The target was a carrier domain-containing protein from Streptomyces, and the sequence used may represent a single domain of it. The site was a largely helical surface where exposed leucines, a proline and a tyrosine lay among charged side chains.

Target sequence: MTGSSTPQPLLDPAGAATLSAVTDRVHDAITRRLGQQPLTPDTELAALGIDSLLLLRILGDLAVDPTQEIDPYRLADVVTVADLVAFVASWN

Starting design, a minibinder of 87 residues: SEDLRLAVNRAFQIFKYLKKNAKTKEQRQAAEDARNRLENKVAATDDVEETAKFTISLINTLKKLFGDSAKIIEILNFGKGAFEALL

Computed backbone of the complex, before any changes:
Amino acid sequence: MTGSSTPQPLLDPAGAATLSAVTDRVHDAITRRLGQQPLTPDTELAALGIDSLLLLRILGDLAVDPTQEIDPYRLADVVTVADLVAFVASWN
Amino acid sequence: SEDLRLAVNRAFQIFKYLKKNAKTKEQRQAAEDARNRLENKVAATDDVEETAKFTISLINTLKKLFGDSAKIIEILNFGKGAFEALL
Repeated sequence: MTGSSTPQPLLDPAGAATLSAVTDRVHDAITRRLGQQPLTPDTELAALGIDSLLLLRILGDLAVDPTQEIDPYRLADVVTVADLVAFVASWN
Repeated sequence: SEDLRLAVNRAFQIFKYLKKNAKTKEQRQAAEDARNRLENKVAATDDVEETAKFTISLINTLKKLFGDSAKIIEILNFGKGAFEALL
């Protein structure tokens, strides 16, 4: 019998709810700019046609403050949708 | 323009990172010079094409000086790409 498993959060329930909310915000921001797309955690941003400037525009949509600083070291490692979600979730 | 402001703010953050991570006095001074030159440029004009071309030139110079760090080249290419998209 294959277990129908409830997804296990990687974080406590408050952190999991926050990560889910951030995921929804990121997906909405991508959809608003590009239209509906099949988005999985492994989808590469470049494969969606998201270049450096479009990514900055998307981050601007997601920022609490338009002048919010972005660490260039961390941004350079953002390759996939999951990477963008993680970036936004920890974005101060 | 908002797009230019986003790209310029990112370039300042990149130059700050390069200064902090420079291995030589020459690299550190070049990062500081690039920051100062971009500050002066944006104070003198708000022309998108002029500022983008100027900043691409600054970035290309820094790529030559930091050429031994693949990570720094990757960071500089990201910043350069935002200005190229404005042209």

All structures described here were computed, and every effect on binding was estimated from those models rather than measured.

Two stretches of the target formed the site. One ran from D51 to R57 and included S52, L53, L55 and L56. The other led from the loop residues E69 and I70 into a helical segment bearing P72, Y73, L75, A76 and D77.

The starting binder met this surface with its first and fourth helices. On helix 1, D3, L6 and R10 lay against the target's leucines and R57, while Q13, I14 and Y17 faced the stretch from target I70 to Y73. On helix 4, K71, E74 and I75 covered the region from target P72 to D77, F78 sat among the target's leucines, and A82, A85 and L86 gathered around target L53. Each round made one change to the working design, meaning the best design found up to that point.

In round 1, the helix 1 change L6R was predicted to impair binding. The leucine had rested against target R57, but the arginine variant could not be placed reliably on the target, so its contacts were unknown. A leucine can lie along the hydrocarbon stem of an arginine at no electrostatic cost, whereas a second arginine would probably be repelled. L6 was retained.

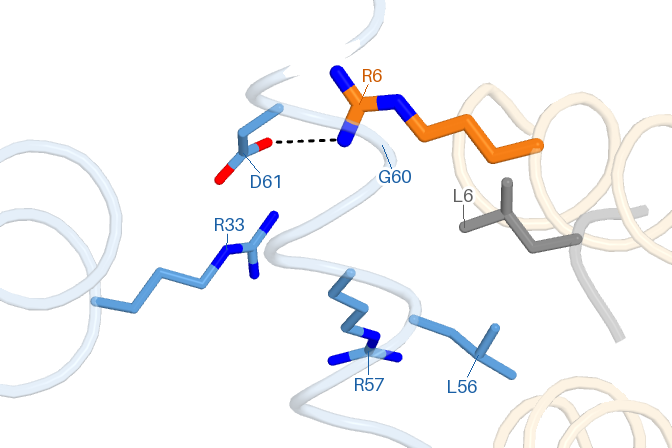
L6R beside target R33, L56, R57, G60 and D61, with the old side chain in gray, the new one in orange and the target's residues in blue. In every panel, a dashed line is a polar contact in that particular model; the description keeps to bonds found in a majority of the models.

Round 2 tried A82S on helix 4, and predicted affinity fell. The alanine's methyl group had touched target L53, and with serine the model reached no dependable arrangement of the complex. Serine adds only a hydroxyl, but that group may have been costly to strip of water beside a leucine. The change was discarded.

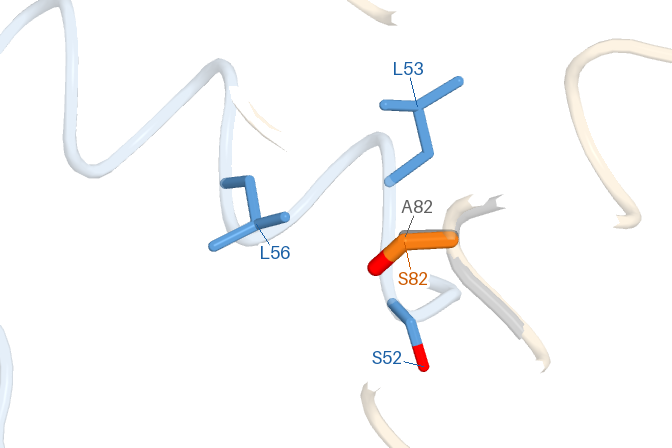
A82S, with the variant laid onto the earlier design's pose, near target S52, L53 and L56.

Y17V, on helix 1, left predicted binding about the same in round 3. The tyrosine had contacted target P72 and Y73. Valine reached only P72, while binder I75 picked up a contact with Y73, which may have offset the loss of the ring. The starting sequence remained the working design.

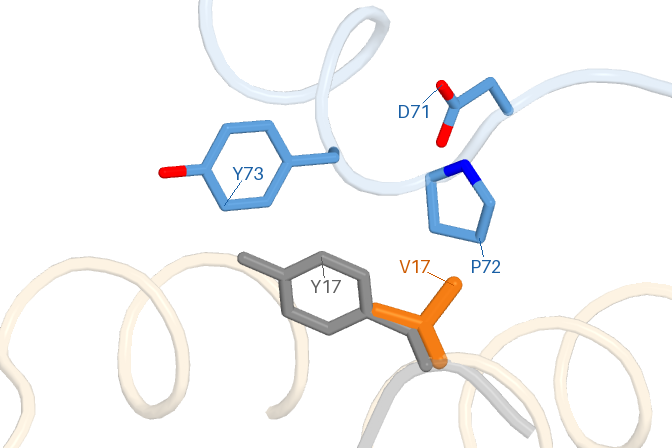
Y17V with target D71, P72 and Y73.

Round 4 introduced D3P near the start of helix 1 and gave a poorer predicted binder. The aspartate had lain against target L53 and formed a salt bridge with target R57. No trustworthy complex emerged for the variant. Proline both removes the charge and restricts the backbone, so the result could not be assigned to the salt bridge alone. D3 stayed.

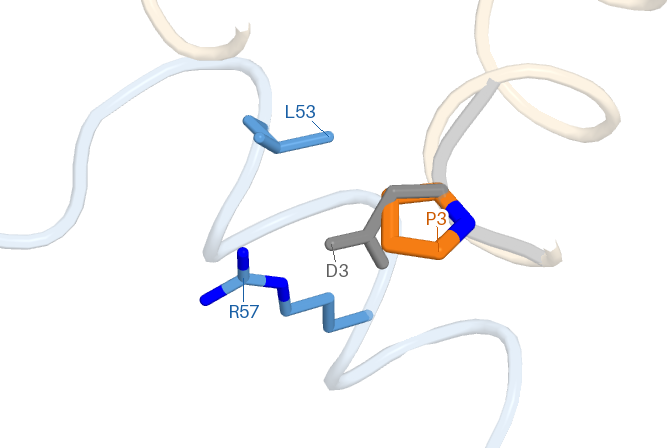
D3P, with the variant superimposed on the earlier design's pose, beside target L53 and R57.

In round 5, the helix 4 change E74K was predicted to improve binding. The glutamate had touched target A76, but in doing so it held a negative charge close to target D77. Lysine formed a salt bridge with that aspartate, and nearby binder I75 gained a contact with target Y73. The likely explanation was that reversing the charge removed a repulsion and supplied an attraction in the same step. E74K entered the working design.

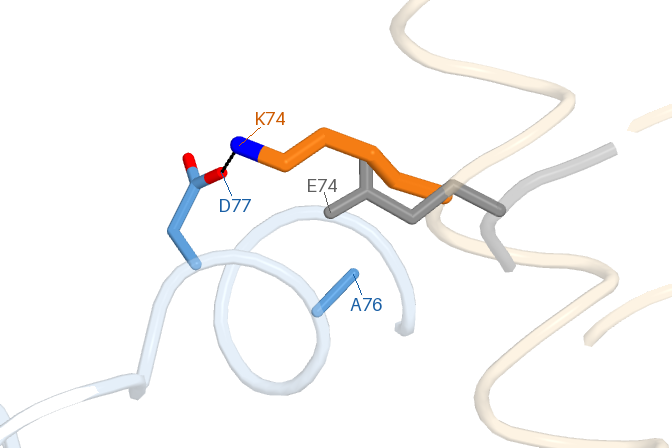
E74K with target A76 and D77.

F78V, in round 6, was expected to reduce affinity. From helix 4, the phenylalanine had nestled against target S52, L55, L56 and L75, with its backbone hydrogen-bonded to S52. The valine variant had no well-defined position on the target. Lost packing was one possible cause, and another was that valine, which branches at its beta carbon, sits less comfortably in a helix. This round could not separate the two, and F78 was kept.

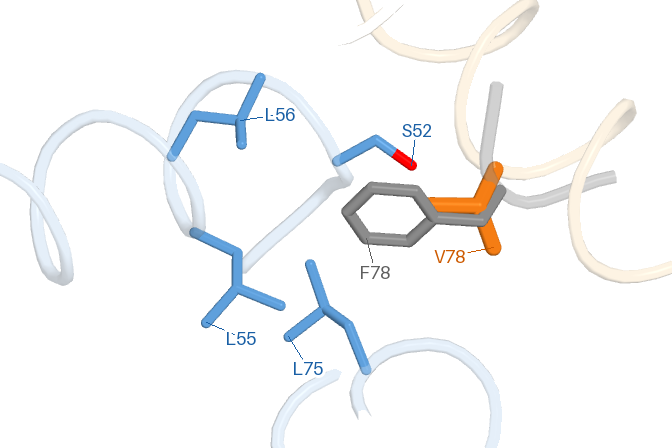
F78V among target S52, L55, L56 and L75.

Round 7 made the change Q13L on helix 1, and predicted affinity rose sharply. The glutamine had hydrogen-bonded to the backbone of target I70 in the starting model, but in the working design it only grazed target Q68, E69, I70 and P72. Leucine settled against E69. Even a charged residue such as glutamate offers methylene groups for packing, and the gain plausibly came from covering this surface with a nonpolar side chain in place of an underused amide. Q13L was carried forward with E74K.

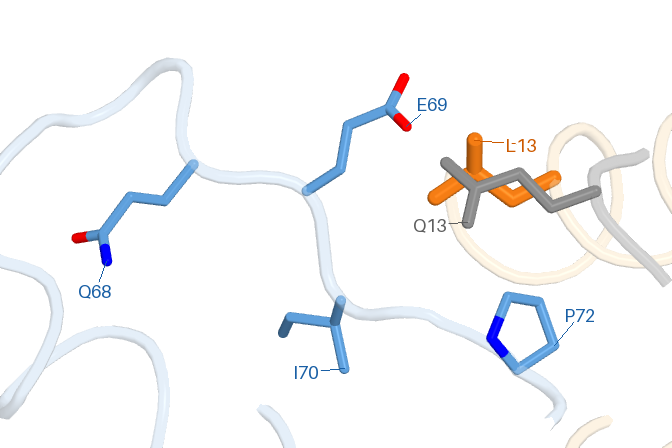
Q13L alongside target Q68, E69, I70 and P72.

Round 8 applied A82S to this newer working design, and the variant was expected to be a much weaker binder. Here the alanine had made only glancing contact with target S52, L53 and L56, yet serine again left the binding mode unresolved. The same direction of effect in two backgrounds suggested that a polar group was unwelcome near these leucines, even where the existing contact was light. Alanine remained.

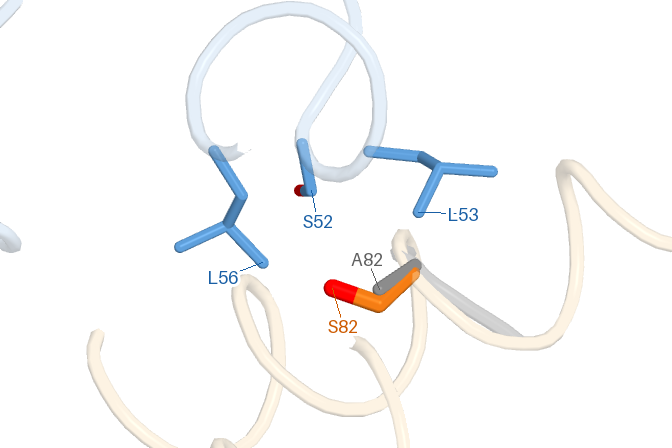
A82S, with the variant overlaid on the earlier design's pose, facing target S52, L53 and L56.

With D3T in round 9, predicted affinity dropped steeply. The aspartate had still been touching target L53 and pairing with target R57, and the threonine variant yielded no reliable complex to compare. Like proline, threonine differs from aspartate in shape as well as charge, and its branched side chain may have fitted poorly at the start of helix 1. The working design was unchanged.

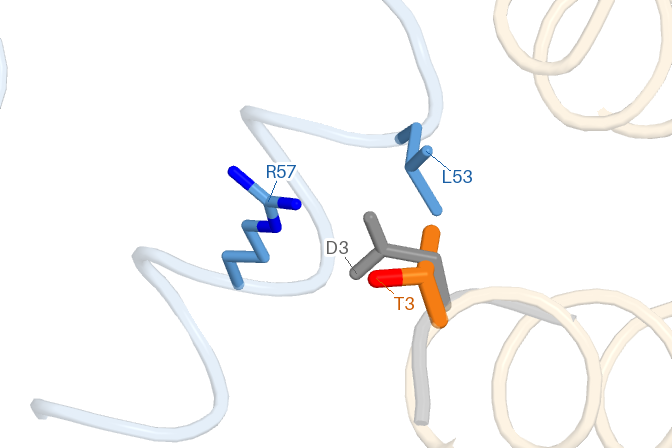
D3T, with the variant laid onto the earlier design's pose, next to target L53 and R57.

Round 10 tested I75K on helix 4, which was predicted to impair binding severely. The isoleucine had leaned on the ring of target P72, and with lysine the model could not settle how the proteins met. A proline ring offers a nonpolar face and nothing to balance a charge, so the change probably traded a good hydrophobic contact for a partly buried amino group. Binder I75 was retained.

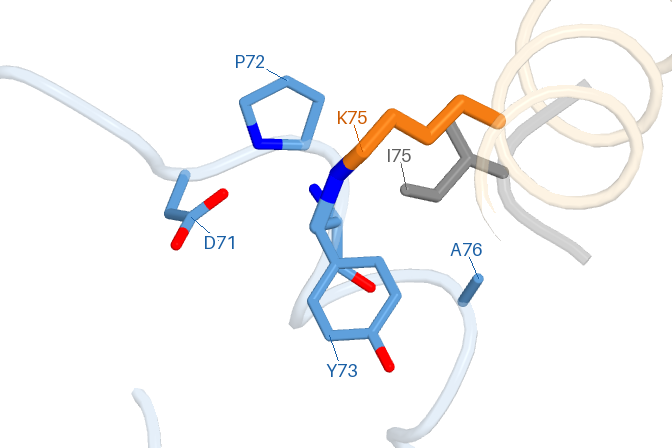
I75K with target D71, P72, Y73 and A76.

In round 11, R10Q on helix 1 produced a far better predicted binder. The arginine had contacted target L56 and I70 and hydrogen-bonded to the I70 backbone, and glutamine did the same, so the contacts at this position did not explain the gain. The differences lay elsewhere. Binder L13 now met target I70, binder A82 met target S52, and binder K74 took over from K71 against target A76. Perhaps the shorter, neutral side chain kept the hydrogen bond while letting both helices seat better. R10Q joined E74K and Q13L in the working design.

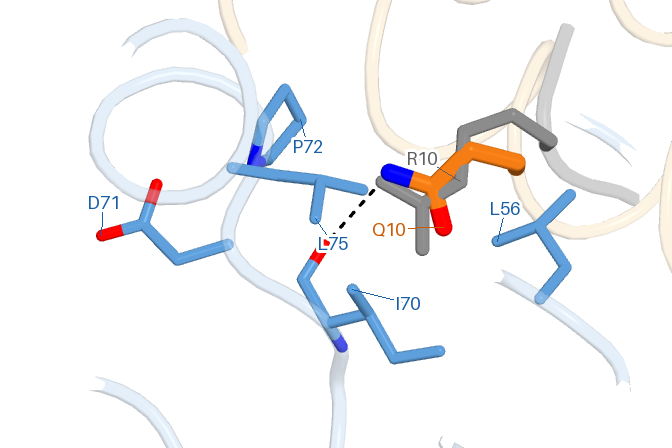
R10Q near target L56, I70, D71, P72 and L75.

G81Q, in round 12, made little difference to predicted affinity. The glycine on helix 4 had scarcely reached target S52, whereas glutamine formed a hydrogen bond with it. Such a bond often brings little when both partners could otherwise bond to water, which may have been the case here. The change was not adopted.

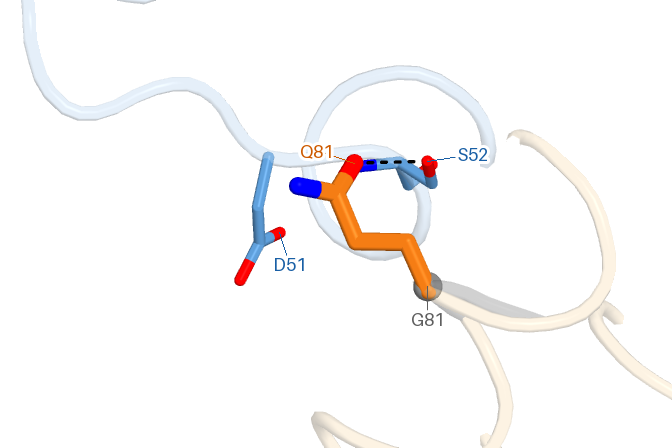
G81Q beside target D51 and S52.

Round 13 tried Y17I, and the variant was expected to bind about as well as the working design. By now the tyrosine rested on target Y73. Isoleucine contacted target P72 instead, and binder K71 regained its contact with target A76. Together with Y17V, this suggested that several hydrophobic side chains could serve here and that the aromatic ring was dispensable. Y17 stayed in place.

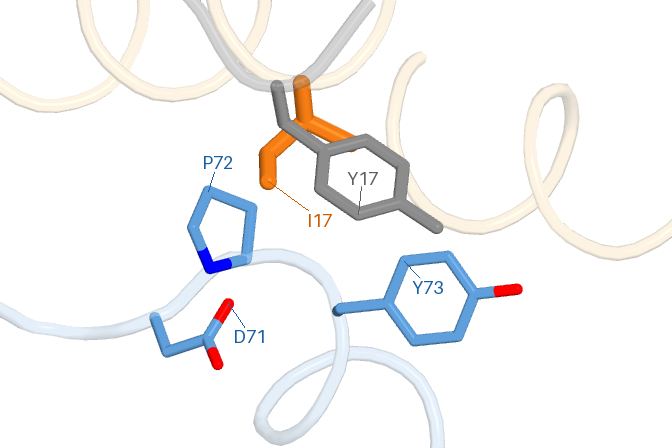
Y17I with target D71, P72 and Y73.

In round 14, F78S left predicted affinity essentially level. Serine preserved the backbone hydrogen bond to target S52 but gave up the ring's packing against target S52, L55, L56 and L75. The contacts did not explain why so large a loss was tolerated. The result also argued against blaming F78V simply on lost bulk, since serine is smaller still. Valine's branching may have mattered, or Q13L and R10Q, both acquired since, may have made the interface less reliant on the ring. The working design kept F78.

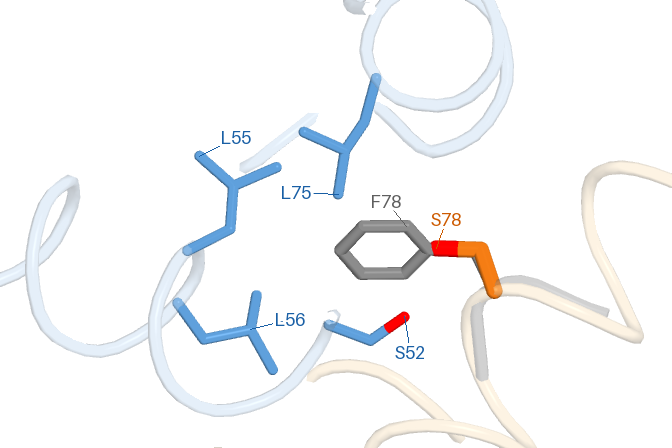
F78S among target S52, L55, L56 and L75.

Q10I, in round 15, was expected to reduce affinity. Isoleucine still touched target L56 and I70, but its side chain could not hydrogen-bond to the I70 backbone, and binder A82 lost its contact with target L53. Of the residues tried at position 10, arginine offered the bond with extra length and charge, and isoleucine offered packing alone. Glutamine appeared to suit the site because it was both compact and able to donate a hydrogen bond, and it was retained.

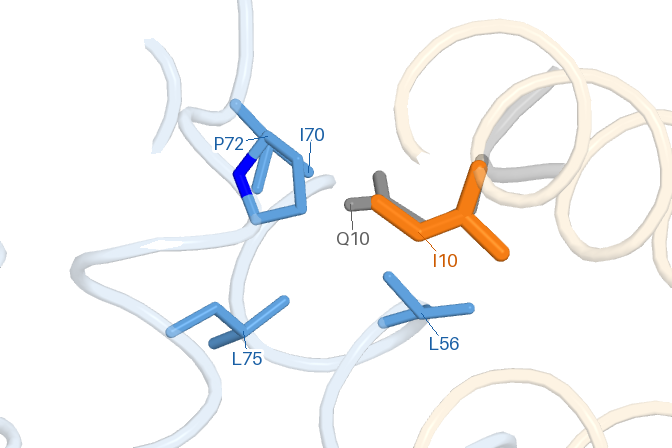
Q10I near target L56, I70, P72 and L75.

Round 16 introduced A82W and gave a much poorer predicted binder. Alanine had fitted against target S52 and L53. Tryptophan hydrogen-bonded to the S52 backbone and spread over target S52, L56 and L75, but other contacts suffered. Binder F78 lost its backbone hydrogen bond to target S52 and its contact with target L55, and binder L13 parted from target P72. The bulky ring probably wedged the binder out of position, showing how a side chain can gain contacts at the expense of the whole interface. A82 was kept.

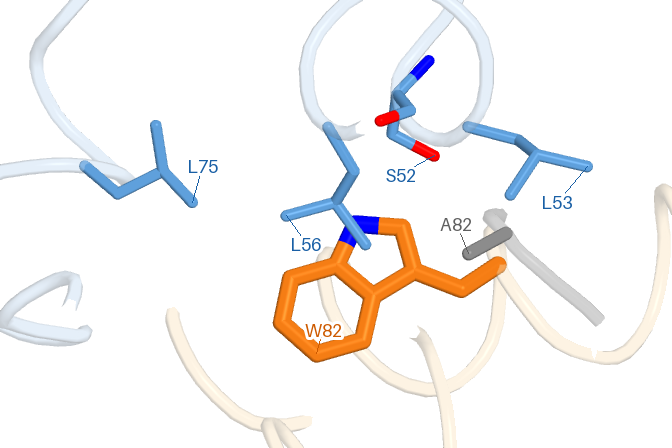
A82W with target S52, L53, L56 and L75.

With D3N in round 17, predicted binding held roughly steady. Asparagine maintained the contact with target L53 but lacked the salt bridge to target R57, so that ion pair seemed unnecessary, at least in this background. Asparagine closely resembles aspartate in shape, whereas proline and threonine do not, which suggested that geometry mattered more than charge at position 3. The change was not carried forward.

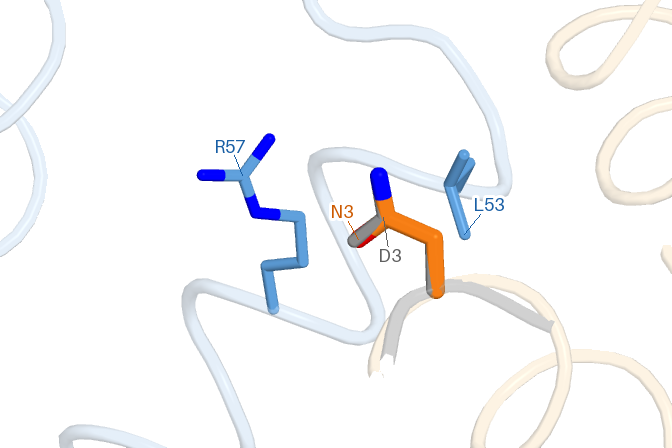
D3N beside target L53 and R57.

The best design overall was R10Q/Q13L/E74K. It was expected to be a far stronger binder than the starting design, and its interface was modelled with confidence.

Final sequence: SEDLRLAVNQAFLIFKYLKKNAKTKEQRQAAEDARNRLENKVAATDDVEETAKFTISLINTLKKLFGDSAKIIKILNFGKGAFEALL

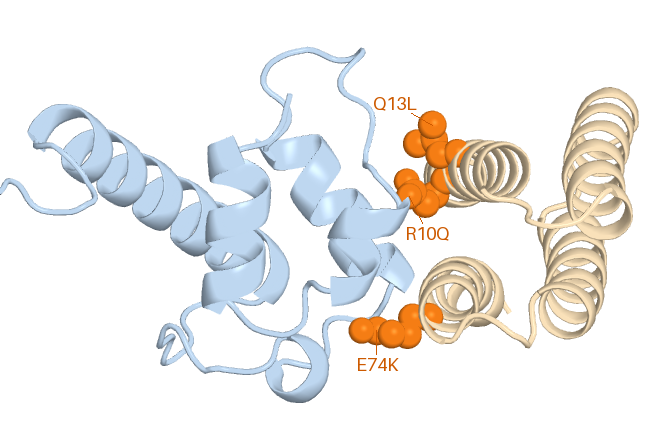
The whole final complex, with the target in pale blue, the binder in pale orange and the side chains of R10Q/Q13L/E74K as orange spheres.

Against this target, the predictions favored nonpolar packing combined with well-placed polar groups. The gains came from a glutamine at binder position 10 that bonded to the backbone of target I70, a leucine at 13 that lay across target E69, I70 and P72, and a lysine at 74 that joined binder K71 in pairing with target D77. The models also favored keeping a leucine at binder position 6 against target L56 and R57, a hydrophobic residue at 75 against target P72, a small alanine at 82 beside target S52 and L53, and aspartate or asparagine at 3. Binder I14, K71, A85 and L86 contributed contacts but were never varied.

Binder position 17 accepted other hydrophobic residues and 81 accepted glutamine, without predicted benefit. Position 78 tolerated serine in the improved design, although valine had been disfavored earlier. The predictions argued against placing like charges opposite target R57 or D77, a lysine against target P72, a hydroxyl or a bulky ring at binder position 82, proline or threonine at 3, or a side chain at 10 that could not hydrogen-bond to the target's backbone.